The site on this target, an HTH-like domain-containing protein from Actinomycetes, poses a problem of mixed chemistry. Acidic and basic side chains lie among nonpolar helical patches, so an antibody Fv must accommodate both charges while covering the hydrocarbon between them. All structures and binding changes described here are computed, and none was measured in the laboratory.

Target: MSRFQFVADHLHAFEVKWLCALVEVARSSFYAWLAGADGRAAREAADQVLAERIRVVHDEDNTYGAPRITAELNDGVPDGERVNHKRVARVMRSHGIAGYRRRRRENHGG

Starting Fv: VH: QVQLVESGGGLVQPGRSLRLSCAASGFSFRLYYMHWVRQVPGKGLEWVSGIGLVGKTTVYADFVKGRFTIARDNAKNSLFLQMNSLRAEDTALYYCAKALVLSPSTDRTFSVWGQGTTVTVSS VL: AIQMTQSPSSLSASVGDRVTITCRTSQTIYSVLNWYQQKPGKAPKLLIYDASTLRSGVPSRFSGSGYGTDFTLTISSLQPEDFATYFCQQTFDDDVAFGQGTKVEIK

Co-folded model of the target and the binder:
Amino acid sequence: MSRFQFVADHLHAFEVKWLCALVEVARSSFYAWLAGADGRAAREAADQVLAERIRVVHDEDNTYGAPRITAELNDGVPDGERVNHKRVARVMRSHGIAGYRRRRRENHGG
Amino acid sequence: QVQLVESGGGLVQPGRSLRLSCAASGFSFRLYYMHWVRQVPGKGLEWVSGIGLVGKTTVYADFVKGRFTIARDNAKNSLFLQMNSLRAEDTALYYCAKALVLSPSTDRTFSVWGQGTTVTVSS
Amino acid sequence: AIQMTQSPSSLSASVGDRVTITCRTSQTIYSVLNWYQQKPGKAPKLLIYDASTLRSGVPSRFSGSGYGTDFTLTISSLQPEDFATYFCQQTFDDDVAFGQGTKVEIK
Repeated sequence: MSRFQFVADHLHAFEVKWLCALVEVARSSFYAWLAGADGRAAREAADQVLAERIRVVHDEDNTYGAPRITAELNDGVPDGERVNHKRVARVMRSHGIAGYRRRRRENHGG
Repeated sequence: QVQLVESGGGLVQPGRSLRLSCAASGFSFRLYYMHWVRQVPGKGLEWVSGIGLVGKTTVYADFVKGRFTIARDNAKNSLFLQMNSLRAEDTALYYCAKALVLSPSTDRTFSVWGQGTTVTVSS
Repeated sequence: AIQMTQSPSSLSASVGDRVTITCRTSQTIYSVLNWYQQKPGKAPKLLIYDASTLRSGVPSRFSGSGYGTDFTLTISSLQPEDFATYFCQQTFDDDVAFGQGTKVEIK
């Protein structure tokens, strides 16, 4: 149980087979665990895979917010396989990923 | 126009080496797991190897472990397969394939394929 | 390793026919099964993933069903362009395995 949760929680950083090897479980056992879980665990695991892809884009240019990252994720992607920016934004928040503003000229009061 | 174009196949003697290349275009290559899959004429498909987004994670089918090395160069949108100690049973049409990457269960679901490059290992 | 068995190995059908292809596995793979179409001289094309999810752009006459060990690809009304070989694939374990293929021929 806890080993499978560890795999699910770290898919944003590592591929499934590598994580499974690290915690000494079979890849098939992890998928069996996901299939037996409610839809929440499967959705969270899919969000972790999305987080891995978001982090690749964000590490290249940390000024990217959810709309620009979403555009990059959807480049060359058919309509039925696209991700929406609200999901991207939610996953970014849950993983502490934020788009930093470029320094240009501060016009704010303060 | 998502496209994968393999190259580097040919006729080689057993024990020799070949390096396959796959040029990707029309999508954000660095955001997808990439794979090699082969097809022996008149037989089914066999998965050979896969690689994660930044090239740290690599996986291999048992029949090629220790002989083949998968690599990627995201700056050049390129995937590679170094094939050493080639055997007659490695004779096949080798495909480059892009994974779907929507969930953990689609990491080896191949949404786009190249047309393949032929490797023939014969004396 | 999980054994994949497709039935039939080949079939002949007429345009407009309903065609059913089955894939059986030696152990449960839950819904972790894909279907591919391959025309002569062409690379495989993904039709269905996760047993029943139709890939965007694939005609709605294609459908997939099944869970556990028995899976079905159905073509509700066969068209001339559906003349091809069809492969199932499991991605459940480390040894990603394909079925041996089913060749669909038009009478």

Numbering is sequential along each chain. Binder residues carry the label VH or VL, and unlabelled residues belong to the target. Each trial mutates the reference, the best design so far, and is compared with it.

## Trial 1: CDR-H2

VH L53→Q replaces a leucine that lies against E52, R53 and V56. The variant should bind less avidly than the reference. The glutamine keeps only E52, and VH L31 loses its backbone hydrogen bond to R53. A polar amide probably covers V56 less well than leucine.

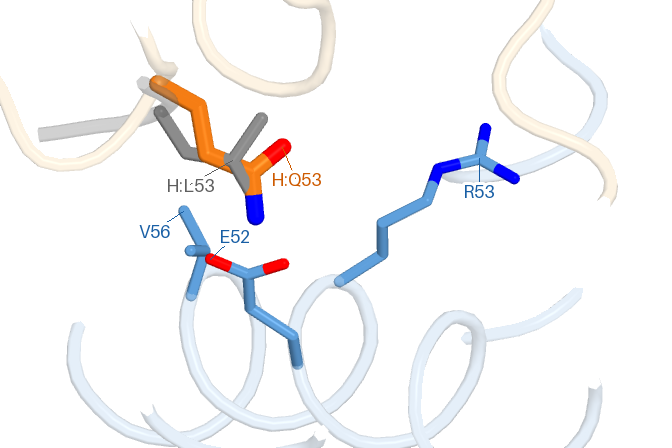
VH L53→Q beside E52, R53 and V56, with the old side chain gray, the new one orange and target residues blue. Dashes in these pictures mark polar contacts in a single prediction; only those that persist from model to model count as bonds in the text.

## Trial 2: CDR-H3 and CDR-L3

In VH L100→F + VL D93→E, the leucine only grazes E81, while the aspartate's backbone hydrogen-bonds to R27. Per the model, the pair probably impairs recognition. The phenylalanine rests on E81, but the glutamate makes no lasting contact. Losing the bond to R27 may outweigh the added packing, though neither mutation is tested alone.

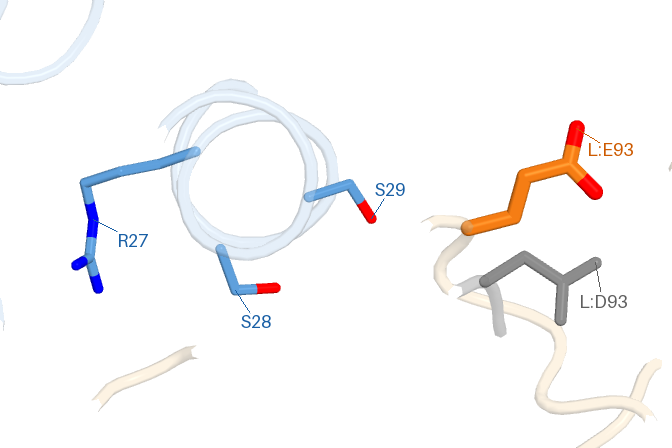
VL D93→E near R27, S28 and S29.

## Trial 3: CDR-H3

VH T106→S + VH R108→Y changes a threonine with no stable contact and an arginine pressed against the like-charged R27. Together they loosen predicted binding. The serine stays free, the tyrosine meets S28, and the pose shifts, breaking hydrogen bonds from VH Y32 to R53 and from the VH P104 backbone to Y31. That rearrangement may cancel any relief of repulsion.

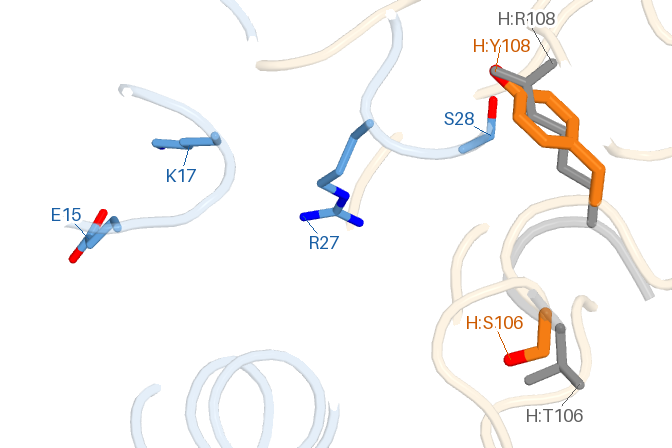
VH T106→S + VH R108→Y with E15, K17, R27 and S28.

## Trial 4: CDR-H1 and CDR-L1

VH R30→E + VL Y30→R removes an arginine that covers V56 and forms salt bridges with E60 and E72, and a tyrosine lying on A32 and A35. Predicted affinity turns out far lower. The model cannot place the Fv reliably, so new contacts are unknown. A carboxylate facing glutamates is a plausible cause, but the tyrosine's loss may contribute.

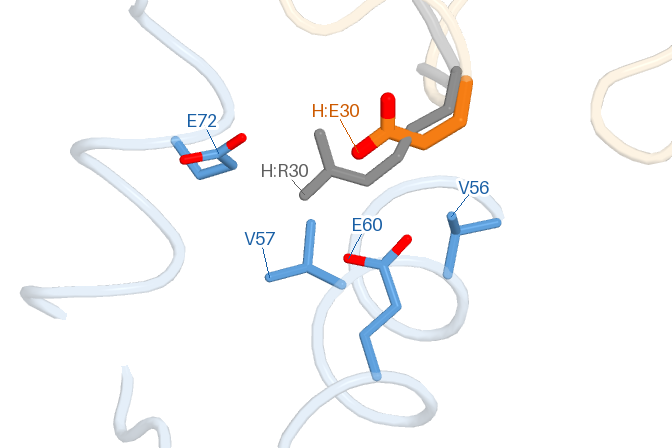
VH R30→E laid onto the reference pose, near V56, E60 and E72.

## Trial 5: CDR-L2

VL R55→H alters an arginine that forms a salt bridge with E81. The variant should bind about as avidly as the reference, which is retained. Histidine hydrogen-bonds to E81 and VL S56 reaches P78, suggesting that a polar partner can stand in for a full charge here.

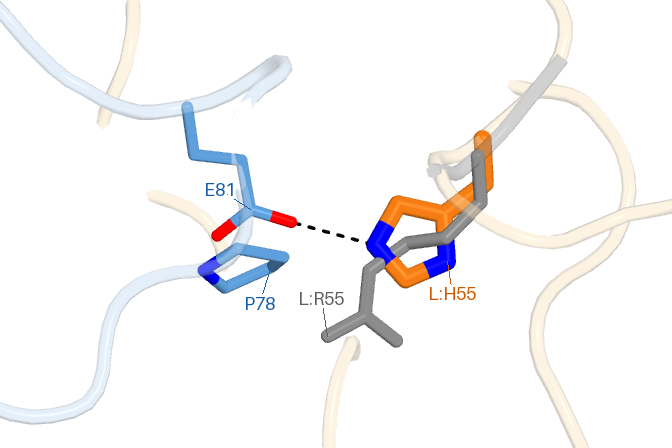
VL R55→H beside P78 and E81.

## Trial 6: CDR-L1

VL Y30→N takes the aromatic ring off A32 and A35. The model indicates that this probably weakens recognition. Asparagine hydrogen-bonds to the A32 backbone, but the packing disappears, as do the contacts of VL T91 with R27 and VL F92 with Y31. Small alanines leave a flat surface that a ring seems better able to cover.

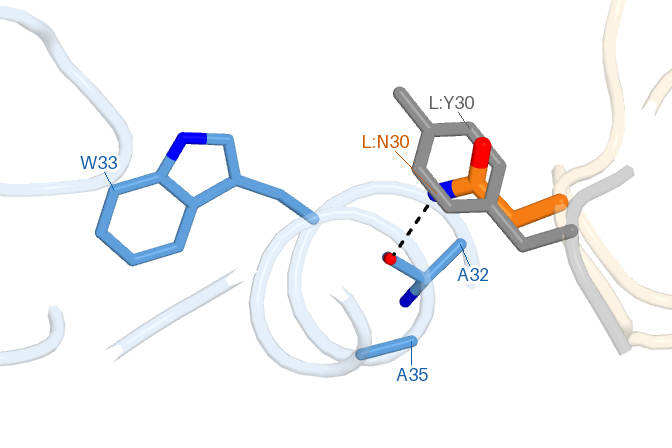
VL Y30→N near A32, W33 and A35.

## Trial 7: CDR-H3

VH S103→Q lengthens a serine that just brushes A46 and V49. The mutation roughly preserves predicted binding and is not adopted. Glutamine settles against A46 while VL D94 loses its packing on K17, possibly an even trade.

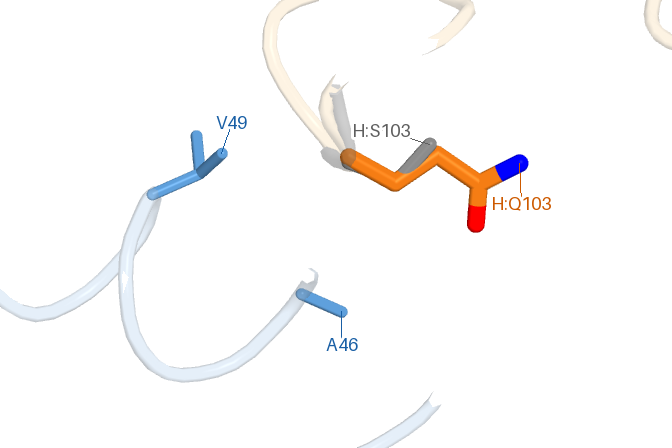
VH S103→Q beside A46 and V49.

## Trial 8: CDR-H1

VH R30→E, now alone, reverses the charge that pairs with E60 and E72. Computed affinity is much lower. The glutamate still touches V56, but the salt bridges are gone and its carboxylate sits close to E60. Attraction has apparently become repulsion, which could by itself account for trial 4.

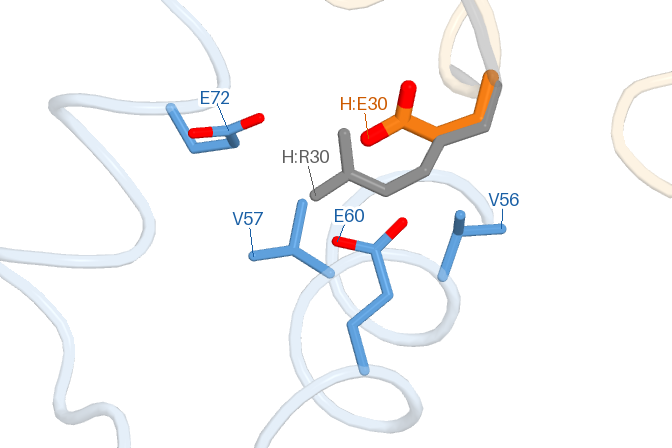
VH R30→E with V56, V57, E60 and E72.

## Trial 9: CDR-H1

VH R30→Q + VH Y32→V neutralizes the same arginine and removes a tyrosine that stacks against and hydrogen-bonds to R53. This binder should engage the target less avidly than the reference. Glutamine keeps V56 and hydrogen-bonds to E60, while valine makes no persistent contact. The drop is milder than with glutamate, consistent with lost attraction without repulsion, although the valine's share is unknown.

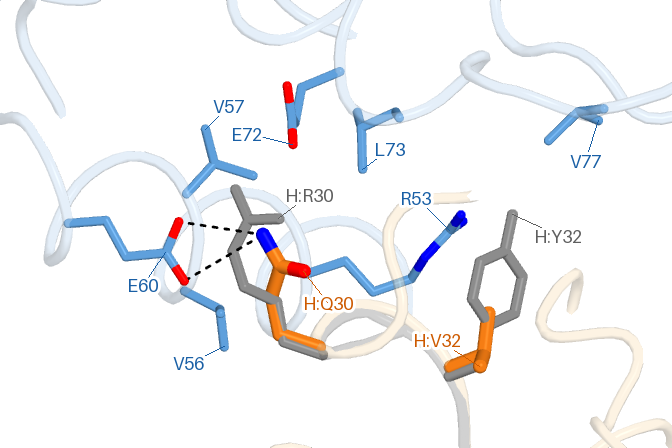
VH R30→Q + VH Y32→V near R53, V56, E60 and E72.

## Trial 10: CDR-L1 and CDR-L3

VL Y30→E + VL F92→I replaces the tyrosine on A32 and A35 and a phenylalanine spanning S28, Y31 and A32. Per the model, recognition is probably severely impaired. Neither new residue holds a contact, and the pose moves. Removing both rings likely leaves this helix uncovered, but their effects cannot be separated.

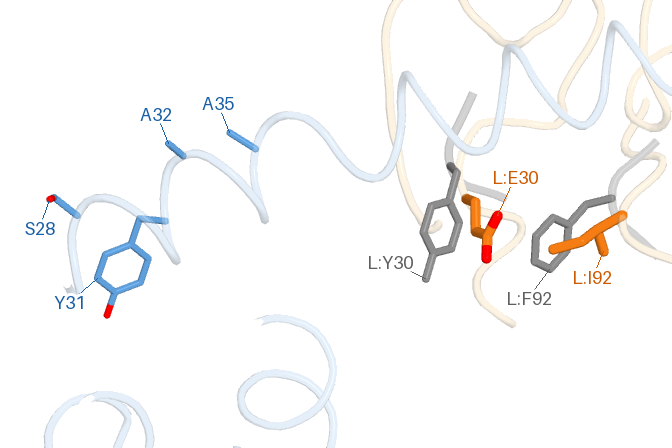
VL Y30→E + VL F92→I with S28, Y31, A32 and A35.

## Trial 11: CDR-H1 and CDR-L1

In VH S28→N + VL Y30→D, the serine hydrogen-bonds to the side chain and backbone of E72, and the tyrosine again covers A32 and A35. The mutations greatly loosen modelled binding. Asparagine retains only the backbone bond, and aspartate hardly reaches A32. Either may contribute, though a small charged group seems ill suited to the alanine patch.

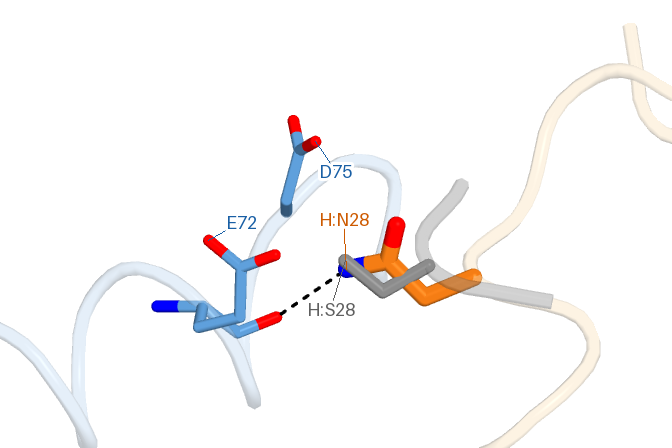
VH S28→N beside E72 and D75.

## Trial 12: CDR-H3

VH V101→P changes a valine that rests on R53. Predicted affinity turns out higher, and the variant becomes the reference. Proline keeps that contact and VH P104 gains L34, although VH Y32 loses its hydrogen bond to R53. The contacts alone do not explain the gain; proline may stiffen the loop in a favorable shape.

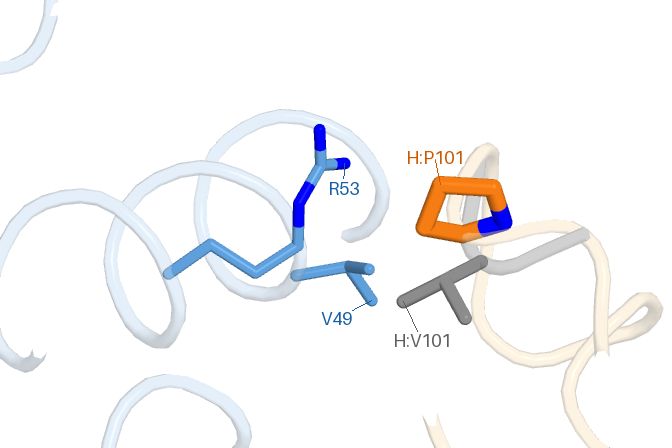
VH V101→P near V49 and R53.

## Trial 13: CDR-L3

VL T91→I alters a threonine whose backbone hydrogen-bonds to R27. The variant should bind about as avidly as the reference and is not carried forward. Isoleucine maintains the backbone bond, so the hydroxyl appears dispensable.

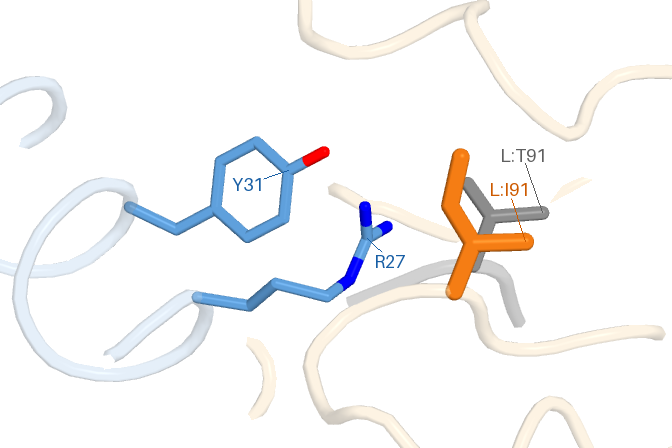
VL T91→I beside R27 and Y31.

## Trial 14: CDR-L1

VL V32→Y enlarges a valine that has no consistent contact with the target. The model suggests that this enhances recognition, and the mutation joins VH V101→P in the reference. The tyrosine lies against Y31 and A35 and hydrogen-bonds to the Y31 backbone, while VH D107 also gains a hydrogen bond to Y31. The ring probably fills space that valine could not reach.

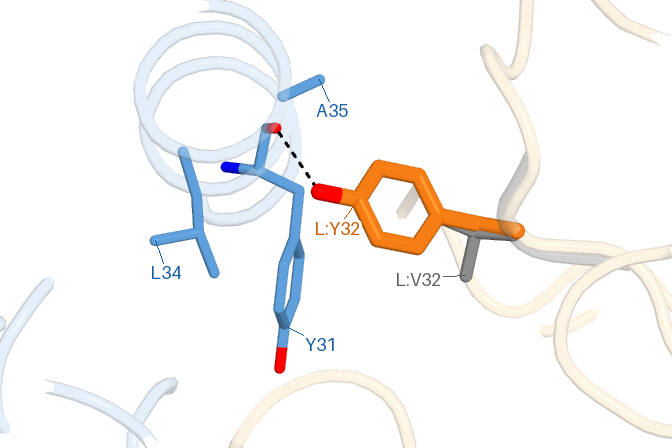
VL V32→Y with Y31, L34 and A35.

## Trial 15: CDR-H3

VH D107→M replaces an aspartate that pairs with R27 and hydrogen-bonds to Y31, but lies near the like-charged E15. The mutation loosens predicted binding. Methionine touches V49 instead, and the salt bridge between VL D94 and K17 also breaks. The lost polar bonds seem to outweigh the new packing and any relief near E15.

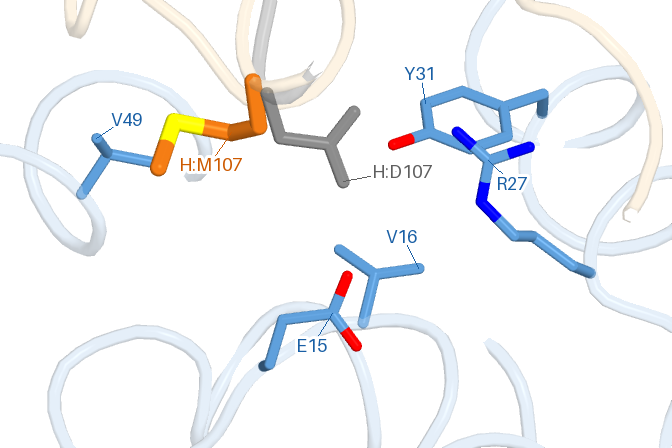
VH D107→M near E15, R27, Y31 and V49.

## Trial 16: CDR-H1 and CDR-H3

In VH L31→D + VH L102→F, the first leucine nestles among V56, V57, E72 and L73, its backbone bonded to R53, while the second skims A46 and E81. Computed affinity falls sharply, and no dependable pose emerges. Burying a carboxylate in a nonpolar pocket beside E72 would be costly, but the phenylalanine may also clash.

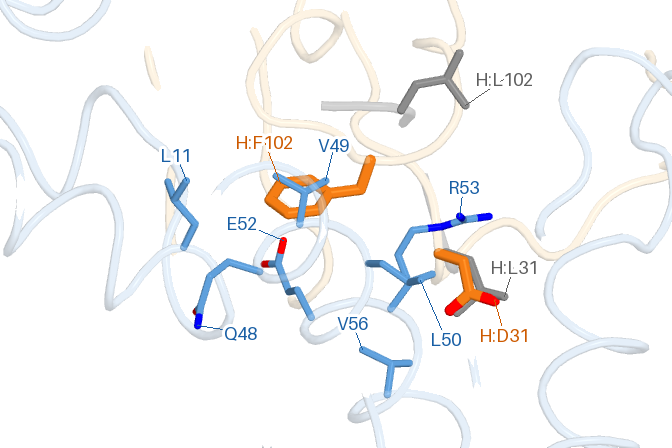
VH L31→D + VH L102→F laid onto the reference pose, near V49, E52, R53 and V56.

## Trial 17: CDR-H2 and CDR-H3

VH V59→Y + VH R108→Y changes a valine touching K17 and an arginine that now pairs with E15 while still crowding R27. This binder should engage the target more avidly than the reference, and both mutations are kept. VH Y59 lies along E15 and K17 and hydrogen-bonds to E15, as does VH T57. VH Y108 packs against R27 without repulsion. Because VH R108→Y also featured in the unfavorable trial 3, any benefit from it may depend on context, and neither tyrosine can take sole credit.

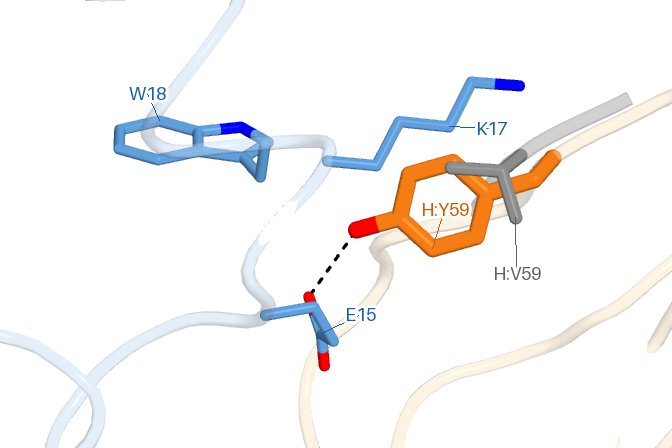
VH V59→Y with E15, K17 and W18.

## Trial 18: CDR-L3

VL T91→G strips the side chain from the threonine whose backbone bonds to R27. Per the model, this probably impairs recognition. That bond survives, but distant contacts are lost, including VH L53 with V56 and VH T57 with W18. Since isoleucine is tolerated, a branched side chain may brace the loop in a way that glycine cannot.

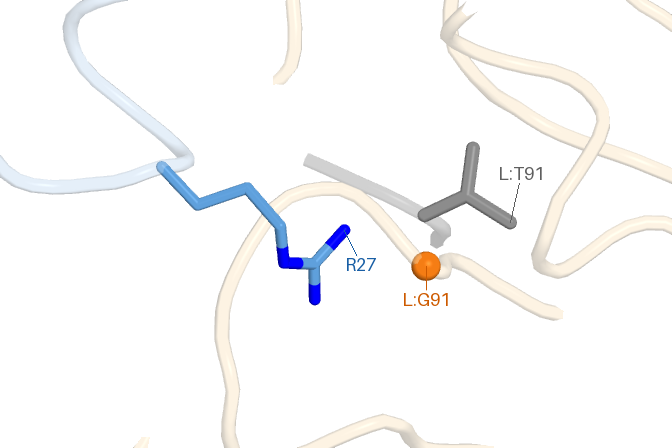
VL T91→G beside R27.

## What the predictions favor

The best design is that of trial 17, carrying VH V59→Y + VH V101→P + VH R108→Y + VL V32→Y. Its modelled interface is confident, and it is predicted to bind far better than the starting Fv.

Final Fv: VH: QVQLVESGGGLVQPGRSLRLSCAASGFSFRLYYMHWVRQVPGKGLEWVSGIGLVGKTTYYADFVKGRFTIARDNAKNSLFLQMNSLRAEDTALYYCAKALPLSPSTDYTFSVWGQGTTVTVSS VL: AIQMTQSPSSLSASVGDRVTITCRTSQTIYSYLNWYQQKPGKAPKLLIYDASTLRSGVPSRFSGSGYGTDFTLTISSLQPEDFATYFCQQTFDDDVAFGQGTKVEIK

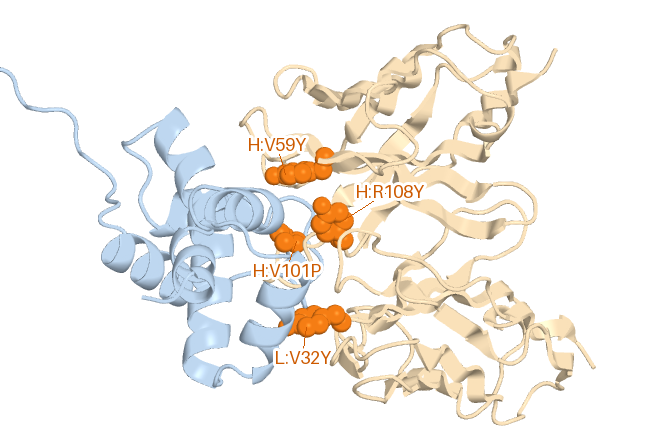
The final complex, with the target pale blue, the binder pale orange and side chains that differ from the start as orange spheres.

The predictions favor a positive charge at VH 30, facing E60 and E72, and nonpolar side chains at VH 53 and probably VH 31 over the V56 patch. Along the helix bearing Y31, A32 and A35, they favor aromatic rings at VL 30, VL 32 and probably VL 92. Proline suits VH 101, aspartate is preferred to methionine at VH 107, and tyrosines at VH 59 and VH 108 are supported as a pair near E15, K17 and R27. VL 55 accepts arginine or histidine, and VL 91 either branched residue tried.

The changes to avoid are an acid at VH 30, small polar or charged residues in place of the packing on the nonpolar patches, and glycine at VL 91.